# Editing a minibinder against a HIT domain protein

The target is a HIT domain-containing protein from Methanoplanus limicola.

Target sequence: MRDHAYIHDGVKIDSTTCPFCHPETKDIIFKNAFWYARWDAFPATRGHLLIIPFRHCAGYFDTTEEEQASLPEMLFACKKILDEKFSSAGYNIVINVGKAADQRVMHCHVHMIPRYTADADDLPGGIRGFVIDRHERVI

Starting binder: MSEKLKKLIEFLEKHPEYADEIVDFFLENEDLVASEEFLEKLKEAKEKGASDEELIKMVIDQLKLADEINGSVNPEVVEKIIEAVSKR

Predicted structure:
Amino acid sequence: MRDHAYIHDGVKIDSTTCPFCHPETKDIIFKNAFWYARWDAFPATRGHLLIIPFRHCAGYFDTTEEEQASLPEMLFACKKILDEKFSSAGYNIVINVGKAADQRVMHCHVHMIPRYTADADDLPGGIRGFVIDRHERVI
Amino acid sequence: MSEKLKKLIEFLEKHPEYADEIVDFFLENEDLVASEEFLEKLKEAKEKGASDEELIKMVIDQLKLADEINGSVNPEVVEKIIEAVSKR
Repeated sequence: MRDHAYIHDGVKIDSTTCPFCHPETKDIIFKNAFWYARWDAFPATRGHLLIIPFRHCAGYFDTTEEEQASLPEMLFACKKILDEKFSSAGYNIVINVGKAADQRVMHCHVHMIPRYTADADDLPGGIRGFVIDRHERVI
Repeated sequence: MSEKLKKLIEFLEKHPEYADEIVDFFLENEDLVASEEFLEKLKEAKEKGASDEELIKMVIDQLKLADEINGSVNPEVVEKIIEAVSKR
């Protein structure tokens, strides 16, 4: 398996220093053959999960067909876990692919971010987040 | 990274003596600021005698990582950490 190495802030990052390559079993909330889920350490909202392939690949379009085919199982299993632990009203499912889309950790990861009724209009996400951010940059 | 978060990290790098206040803040605000897994790692490190510098580095590394993964750190978390260190 090839090691995807890259430079971040002048430091070489590879499979030995990547934050996602070596999960401890106790940190894994759910897994299948190709992906694991873990809690985000500083969540955007309560229950923010990261769904991450075990294989070190840079972005979603570098995943294998088998990884791609198995992601829906992870999403539905994670939704069930979140539904049981939280009273979420919805979810943002986000994959940032590439530096232009603000991917900074170059090991593929899927954000699954629960949303609550009080959040919807006051905490931008998804398309609304892009619109608000673009407007602020123009100003 | 926001300018407020940058300034907070710079302050924490210079002032590791606030480690206990910050760890206590995280433990008192588990639902707001960090996952239980990270909090257990902080608690375990403290129980094993980690220095103030080591504890603050763990916090700074997680703040930087969260900013890189999420594109931001929850501003309420940043403000609460600032409040915790300002009361000393």

All structures and binding effects described here are computed predictions, not measurements.

## Helix 3 and the loop before it

Problem: Binder E37, in helix 3, sits near the like charge of target D27, while Q62, in helix 4, packs on target A41 and F42. What do E37S and Q62A do?

Solution: The pair is expected to enhance affinity, and this variant becomes the parent sequence. S37 just brushes target W39, A62 still meets F42, and binder E44 and D67 gain salt bridges to target K26 and R104. Relief of charge repulsion is a plausible reason, though either edit could contribute.

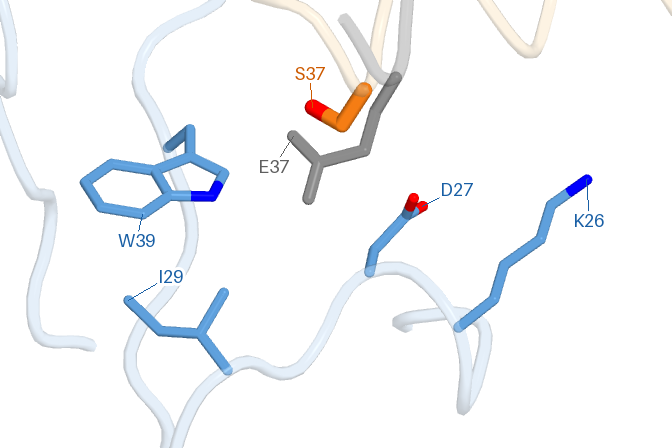
E37S near target K26, D27 and W39, with the old side chain gray, the new one orange and target residues blue. Dashes in these pictures mark polar contacts in a single prediction; the discussion ignores those that don't recur across predictions.

Problem: Binder A34, in the loop before helix 3, packs on target F42. How does A34Q fare?

Solution: Affinity is predicted to rise, so the edit joins the parent sequence. The pose shifts, and binder V33 now packs on F42. Q34 lies against target W39 and P43, hydrogen bonds to the backbone of D40, G47 and H48, and pairs its own backbone with that of A41. Glutamine's amide can both donate and accept hydrogen bonds, which probably lets it anchor this target loop as a methyl group cannot.

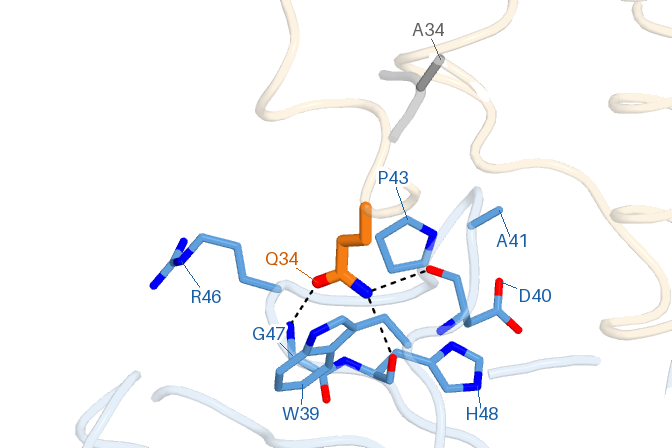
A34Q with target W39, D40, A41, P43, G47 and H48, the old binder laid onto the new pose.

Problem: Next door, binder S35 rests on target A41. What follows from S35E?

Solution: This edit is expected to reduce affinity. E35 keeps the A41 contact and forms a salt bridge with target R38, but also approaches target D27. The repulsion, or the extra bulk, may cost more than the bridge returns.

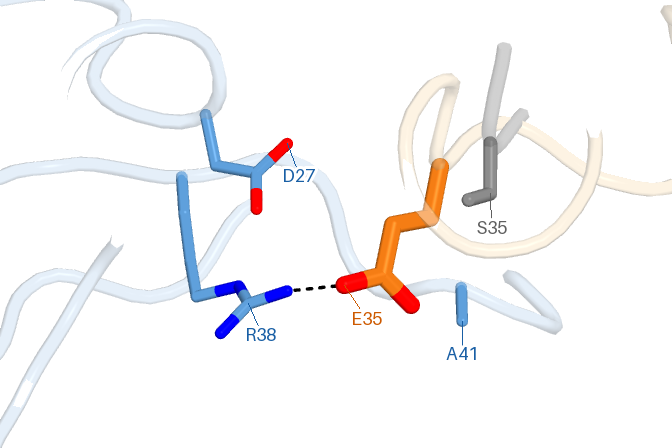
S35E beside target D27, R38 and A41.

## The loop and the end of helix 4

Problem: Binder S35 packs on target A41, and S37 grazes E24, K26 and D27. In helix 4, I69 packs on target F20 and L50, its backbone hydrogen bonding to H111. What happens with S35D, S37A and I69T?

Solution: A large drop in affinity is predicted. D35 forms a salt bridge with target R38, and A37 packs on K26. T69 still touches F20 and L50, but the H111 bond is gone, as is the backbone pairing of binder Q34 with target A41. A smaller, polar residue plausibly suits that hydrophobic patch poorly, although no edit is isolated.

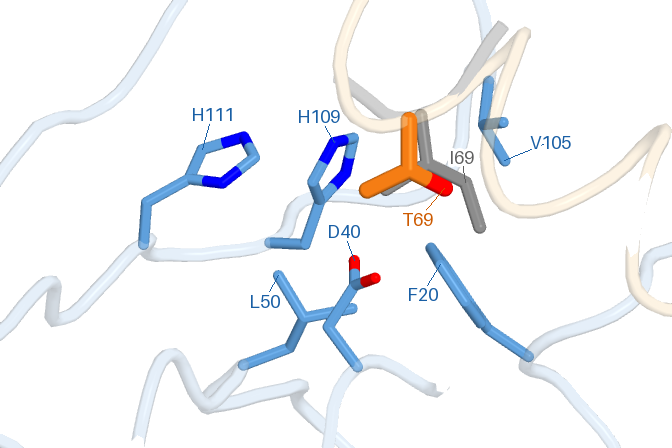
I69T among target F20, L50 and H111.

Problem: Binder E13, in helix 1, has no lasting target contact, and S37 skims target E24, K26 and D27. Where do E13K and S37E lead?

Solution: Together they are expected to reduce affinity sharply. K13 makes no contact either, but E37 lies near both target acids, and binder K41 loses its salt bridge to E24. Repulsion is the likely cause.

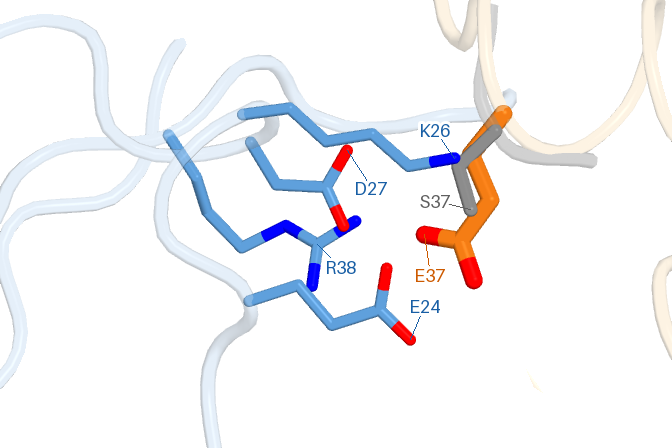
S37E near target E24, K26, D27 and R38.

Problem: Binder S37 lightly touches target E24, K26 and D27, while I69 covers F20 and L50. What about S37Q with I69A?

Solution: Predicted affinity falls steeply. The binder cannot be placed reliably, so its new contacts are unknown. Alanine would leave much of the hydrophobic patch uncovered, but Q37 may also matter.

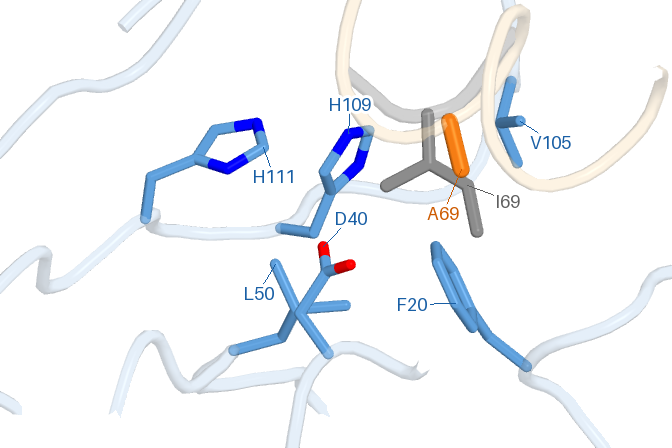
I69A with target F20, L50 and H111, the variant laid onto the earlier design's pose.

Problem: Binder Q34 bonds to the target backbone at D40, G47 and H48. N70, in helix 4, bonds to target D40 and the F42 backbone. How do Q34L and N70R play out?

Solution: The variant is expected to reduce affinity greatly, and its pose is uncertain. Leucine's side chain cannot hydrogen bond, and arginine is much longer than asparagine, so both polar anchors may be disrupted.

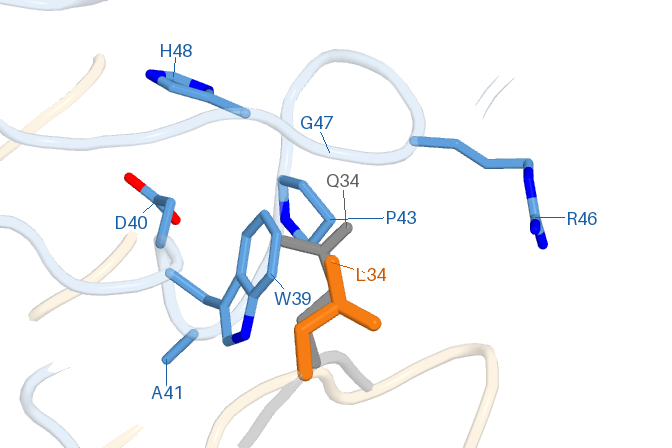
Q34L near target W39, D40, P43, G47 and H48.

Problem: Besides its hydrogen bonds, binder Q34 packs on target W39 and P43. E68, in helix 4, packs on target R104. What comes of Q34Y and E68R?

Solution: Lower affinity is predicted. Y34 preserves the packing and the backbone pairing with A41, but loses the bonds to D40, G47 and H48. R68 packs on target R104 and V105. The missing bonds could explain the result, as could setting one arginine against another.

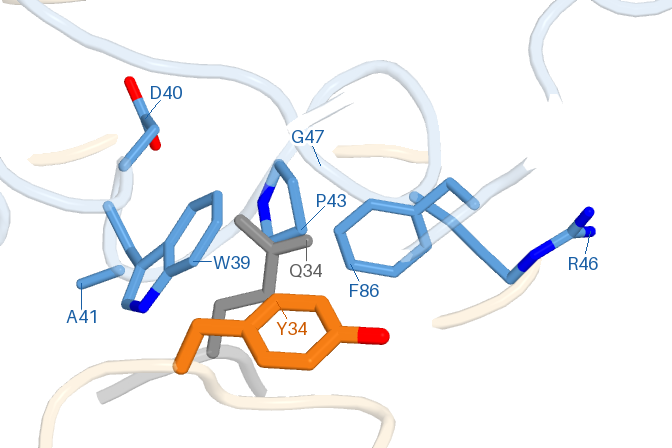
Q34Y beside target W39, D40, A41, P43 and G47.

Problem: Binder Q34 holds the target backbone around G47, and I69 sits on target F20 and L50. What is the effect of Q34D and I69S?

Solution: They are expected to reduce affinity severely, with no dependable pose to inspect. Aspartate is shorter than glutamine and lacks its hydrogen bond donor, while serine offers little hydrophobic surface. Either might be responsible.

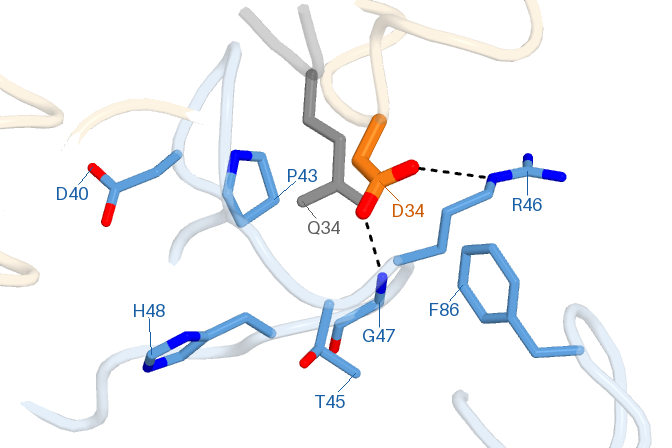
Q34D near target D40, P43, G47 and H48.

## Around target F42 and the outer helices

Problem: Binder F26, in helix 2, packs on target F42, S35 on A41, and L65, in helix 4, on P19. How does the set F26L, S35T and L65R do?

Solution: Modelled affinity is much lower. L26 hardly reaches F42, T35 packs on target W39 and A41, and R65 stays on P19. A charge against proline's nonpolar ring could be costly, but the contacts do not clearly explain so large a loss.

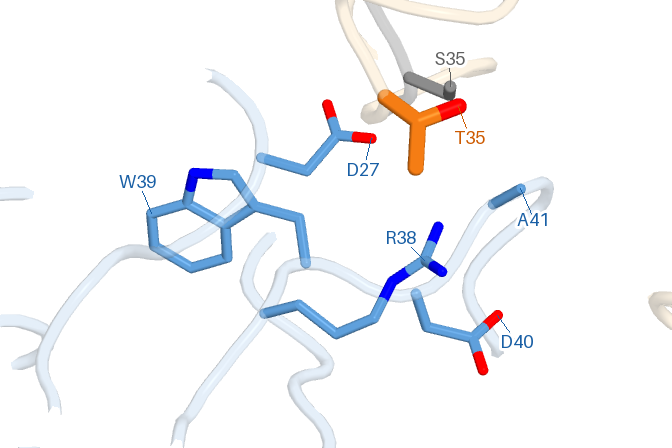
S35T with target R38, W39 and A41.

Problem: Binder E13 has no steady partner on the target. What does E13K do alone?

Solution: It is expected to leave affinity about the same, and the parent sequence stays. K13 also remains clear of the target. This points to S37E as the source of the loss when the two were combined.

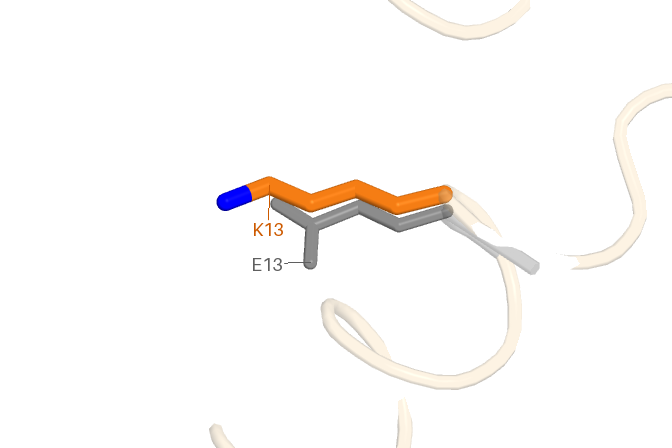
E13K, with no target residue close enough to draw.

Problem: Binder Q34 bonds to the target backbone, I69 packs on target F20 and L50, and V77, in helix 5, packs on F42. What results from Q34Y, I69S and V77T?

Solution: The prediction is a major loss of affinity, without a trustworthy pose. The earlier Q34Y variant kept its pose and lost less, which suggests a cost from making positions 69 and 77 polar, though that variant also carried E68R.

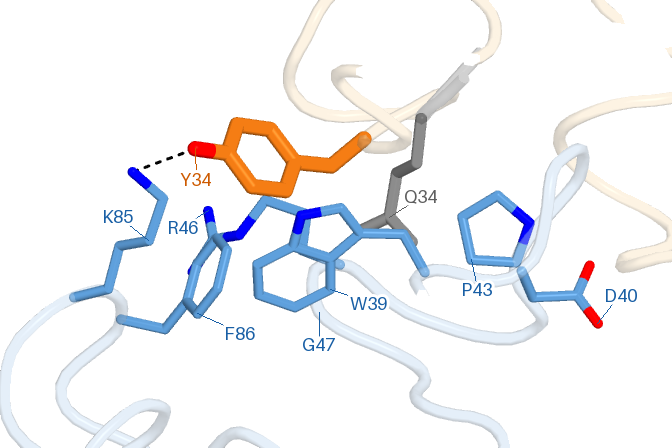
Q34Y near target W39, D40, P43 and G47.

Problem: Binder Q34, S35 and N70 all engage the target stretch from W39 to P43. How do Q34N, S35Y and N70Y affect binding?

Solution: They are expected to reduce affinity heavily, and the binder's placement is unresolved. Asparagine keeps the amide but may fall short of Q34's partners, while the tyrosines could crowd the target loop.

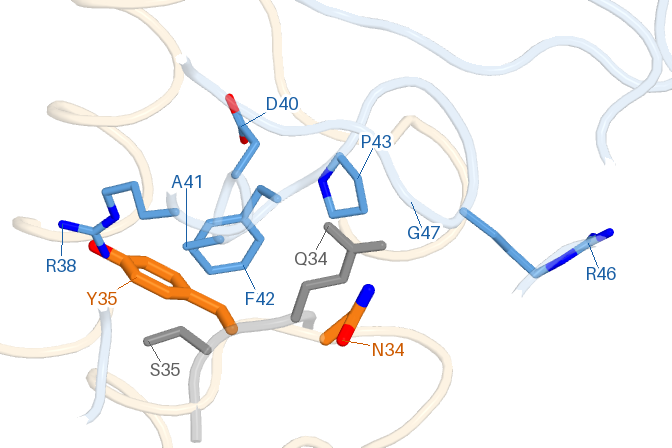
Q34N and S35Y with target D40, A41, F42 and P43, the variant laid onto the earlier design's pose.

Problem: Binder F26 and A62 pack on target F42, and E40, in helix 3, forms a salt bridge with target K26. What happens under F26H, E40F and A62G?

Solution: Affinity is predicted to fall a long way. The binder takes a different pose, with H26 and G62 only grazing F42, and F40 brushing target D102. The lost bridge may contribute, as may glycine's tendency to destabilize helices.

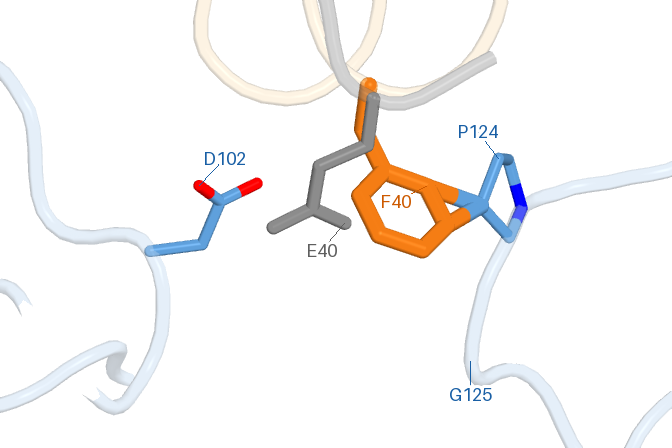
E40F near target D102, P124 and G125, the old binder laid onto the new pose.

Problem: Binder S37 skims target E24, K26 and D27. In helix 4, M58 has no stable target contact and A62 packs on F42. What do S37E, M58I and A62Q bring?

Solution: This variant is expected to reduce affinity. I58 stays clear of the target and Q62 packs on F42. E37 gains a salt bridge to target R38 but again neighbors D27. Binder K41 loses its bridge to target E24, and N70 its bond to the F42 backbone. Acid beside acid once more seems unfavorable, although the edits are not separated.

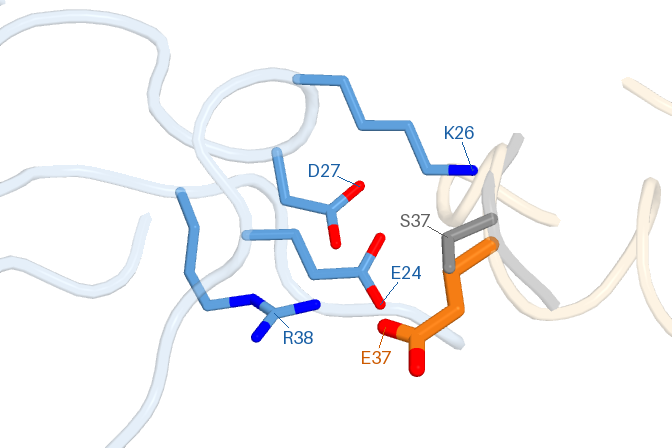
S37E among target E24, K26, D27 and R38.

## Helix 4 and the loops at the interface

Problem: Binder F26 packs on target F42, and L39, in helix 3, makes no steady contact. D67, in helix 4, has a salt bridge and a backbone hydrogen bond to target R104. What is the outcome of F26V, L39K and D67Y?

Solution: The trio is expected to enhance affinity greatly and becomes the parent sequence. Neither V26 nor K39 holds a target contact. Y67 packs on R104 and hydrogen bonds to it, and binder D31 now packs on target R46. An aromatic ring can lie favorably against arginine, making Y67 a plausible contributor, but the other edits could help indirectly. F26's contact with F42 appears dispensable here.

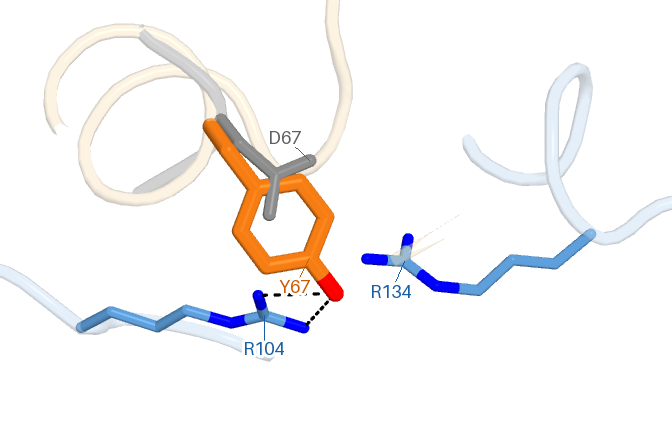
D67Y beside target R104 and R134.

Problem: Binder E68 packs on target R104, while P75, in helix 5, has no lasting contact. Do E68D and P75K make a difference?

Solution: Predicted affinity is essentially unchanged, and the edits are not kept. D68 packs on and hydrogen bonds to target H8 instead, while K75 stays off the target. One peripheral contact may simply replace another.

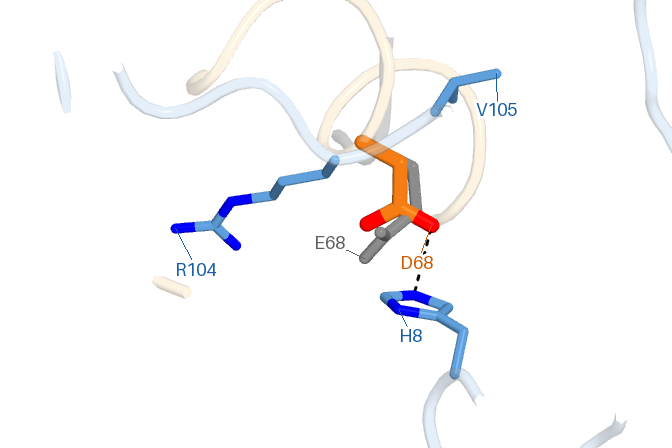
E68D with target H8, R104 and V105.

Problem: Binder L32, in the loop before helix 3, only grazes target A41, F42 and P43. What does L32I do?

Solution: This edit alone is expected to reduce affinity sharply. I32 grazes the same residues, so its own contacts do not explain the drop. Elsewhere, binder N74 loses its bond to the target P43 backbone, and V77 leaves F42. Branching nearer the backbone may disturb how the binder packs internally.

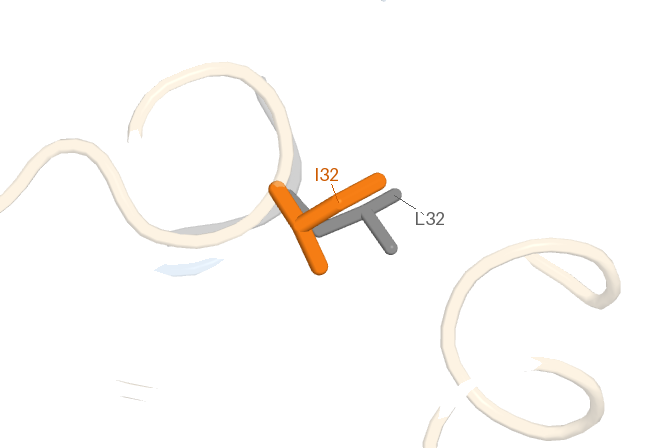
L32I, with no target residue near enough to be shown.

Problem: Binder V33 packs on target F42, I69 packs on F20 and L50 with a backbone bond to H111, and loop residue N74 bonds to the P43 backbone. How do V33A, I69V and N74H fare?

Solution: A large decline in affinity is expected. A33 and V69 keep their partners, but H74 loses the hydrogen bond and merely brushes target P43 and A44. That loss and thinner hydrophobic packing may add up.

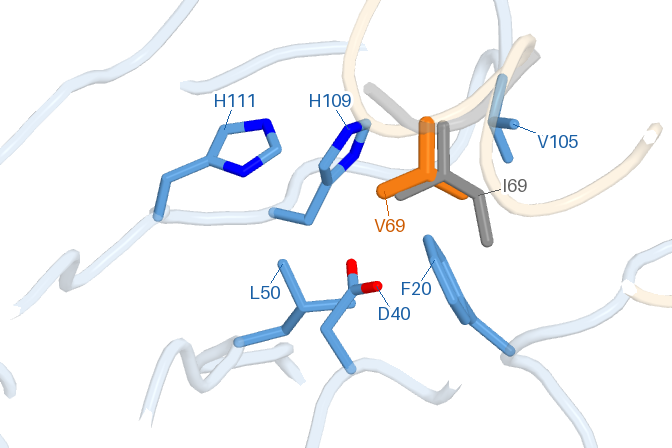
I69V among target F20, L50 and H111.

## The whole interface

The best design carries F26V, A34Q, E37S, L39K, A62 in place of Q62, and D67Y. Its interface is modelled with confidence, and its predicted affinity is far above that of the starting binder.

Final binder: MSEKLKKLIEFLEKHPEYADEIVDFVLENEDLVQSESFKEKLKEAKEKGASDEELIKMVIDALKLAYEINGSVNPEVVEKIIEAVSKR

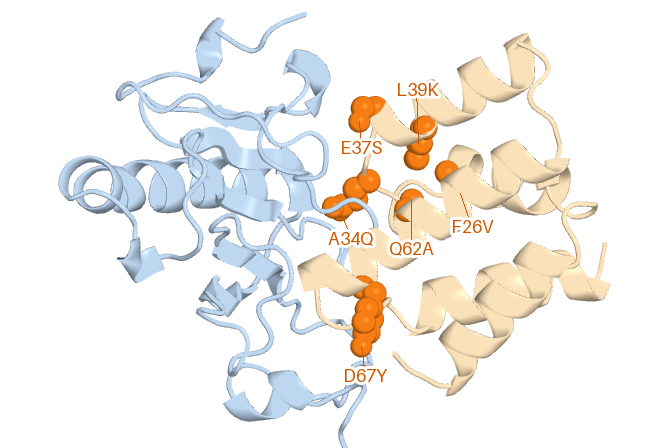
The final complex, with the target pale blue, the binder pale orange and side chains that differ from the start as orange spheres.

The predictions favor a binder that surrounds target F42 with nonpolar side chains, here V33, A62, L63, A66 and V77, and holds the nearby target backbone with amides. Glutamine at binder position 34 has the clearest support, having helped as a single edit. N70 and N74 add hydrogen bonds, though they were only replaced alongside other residues.

In helix 4, the predictions favor isoleucine at 69 against target F20 and L50, since every variant with a smaller residue there does much worse, always with other edits present. The best design also places leucine at 65 on target P19 and tyrosine at 67 against R104.

Near target E24, K26 and D27, the favored arrangement is a small, neutral serine at binder position 37, with E40 and K41 supplying complementary charges. Avoid acids at 35 and 37, where a salt bridge to target R38 never comes with a predicted gain. Keep leucine at 32 as well, because even its isomer is predicted to be costly at a position that scarcely touches the target.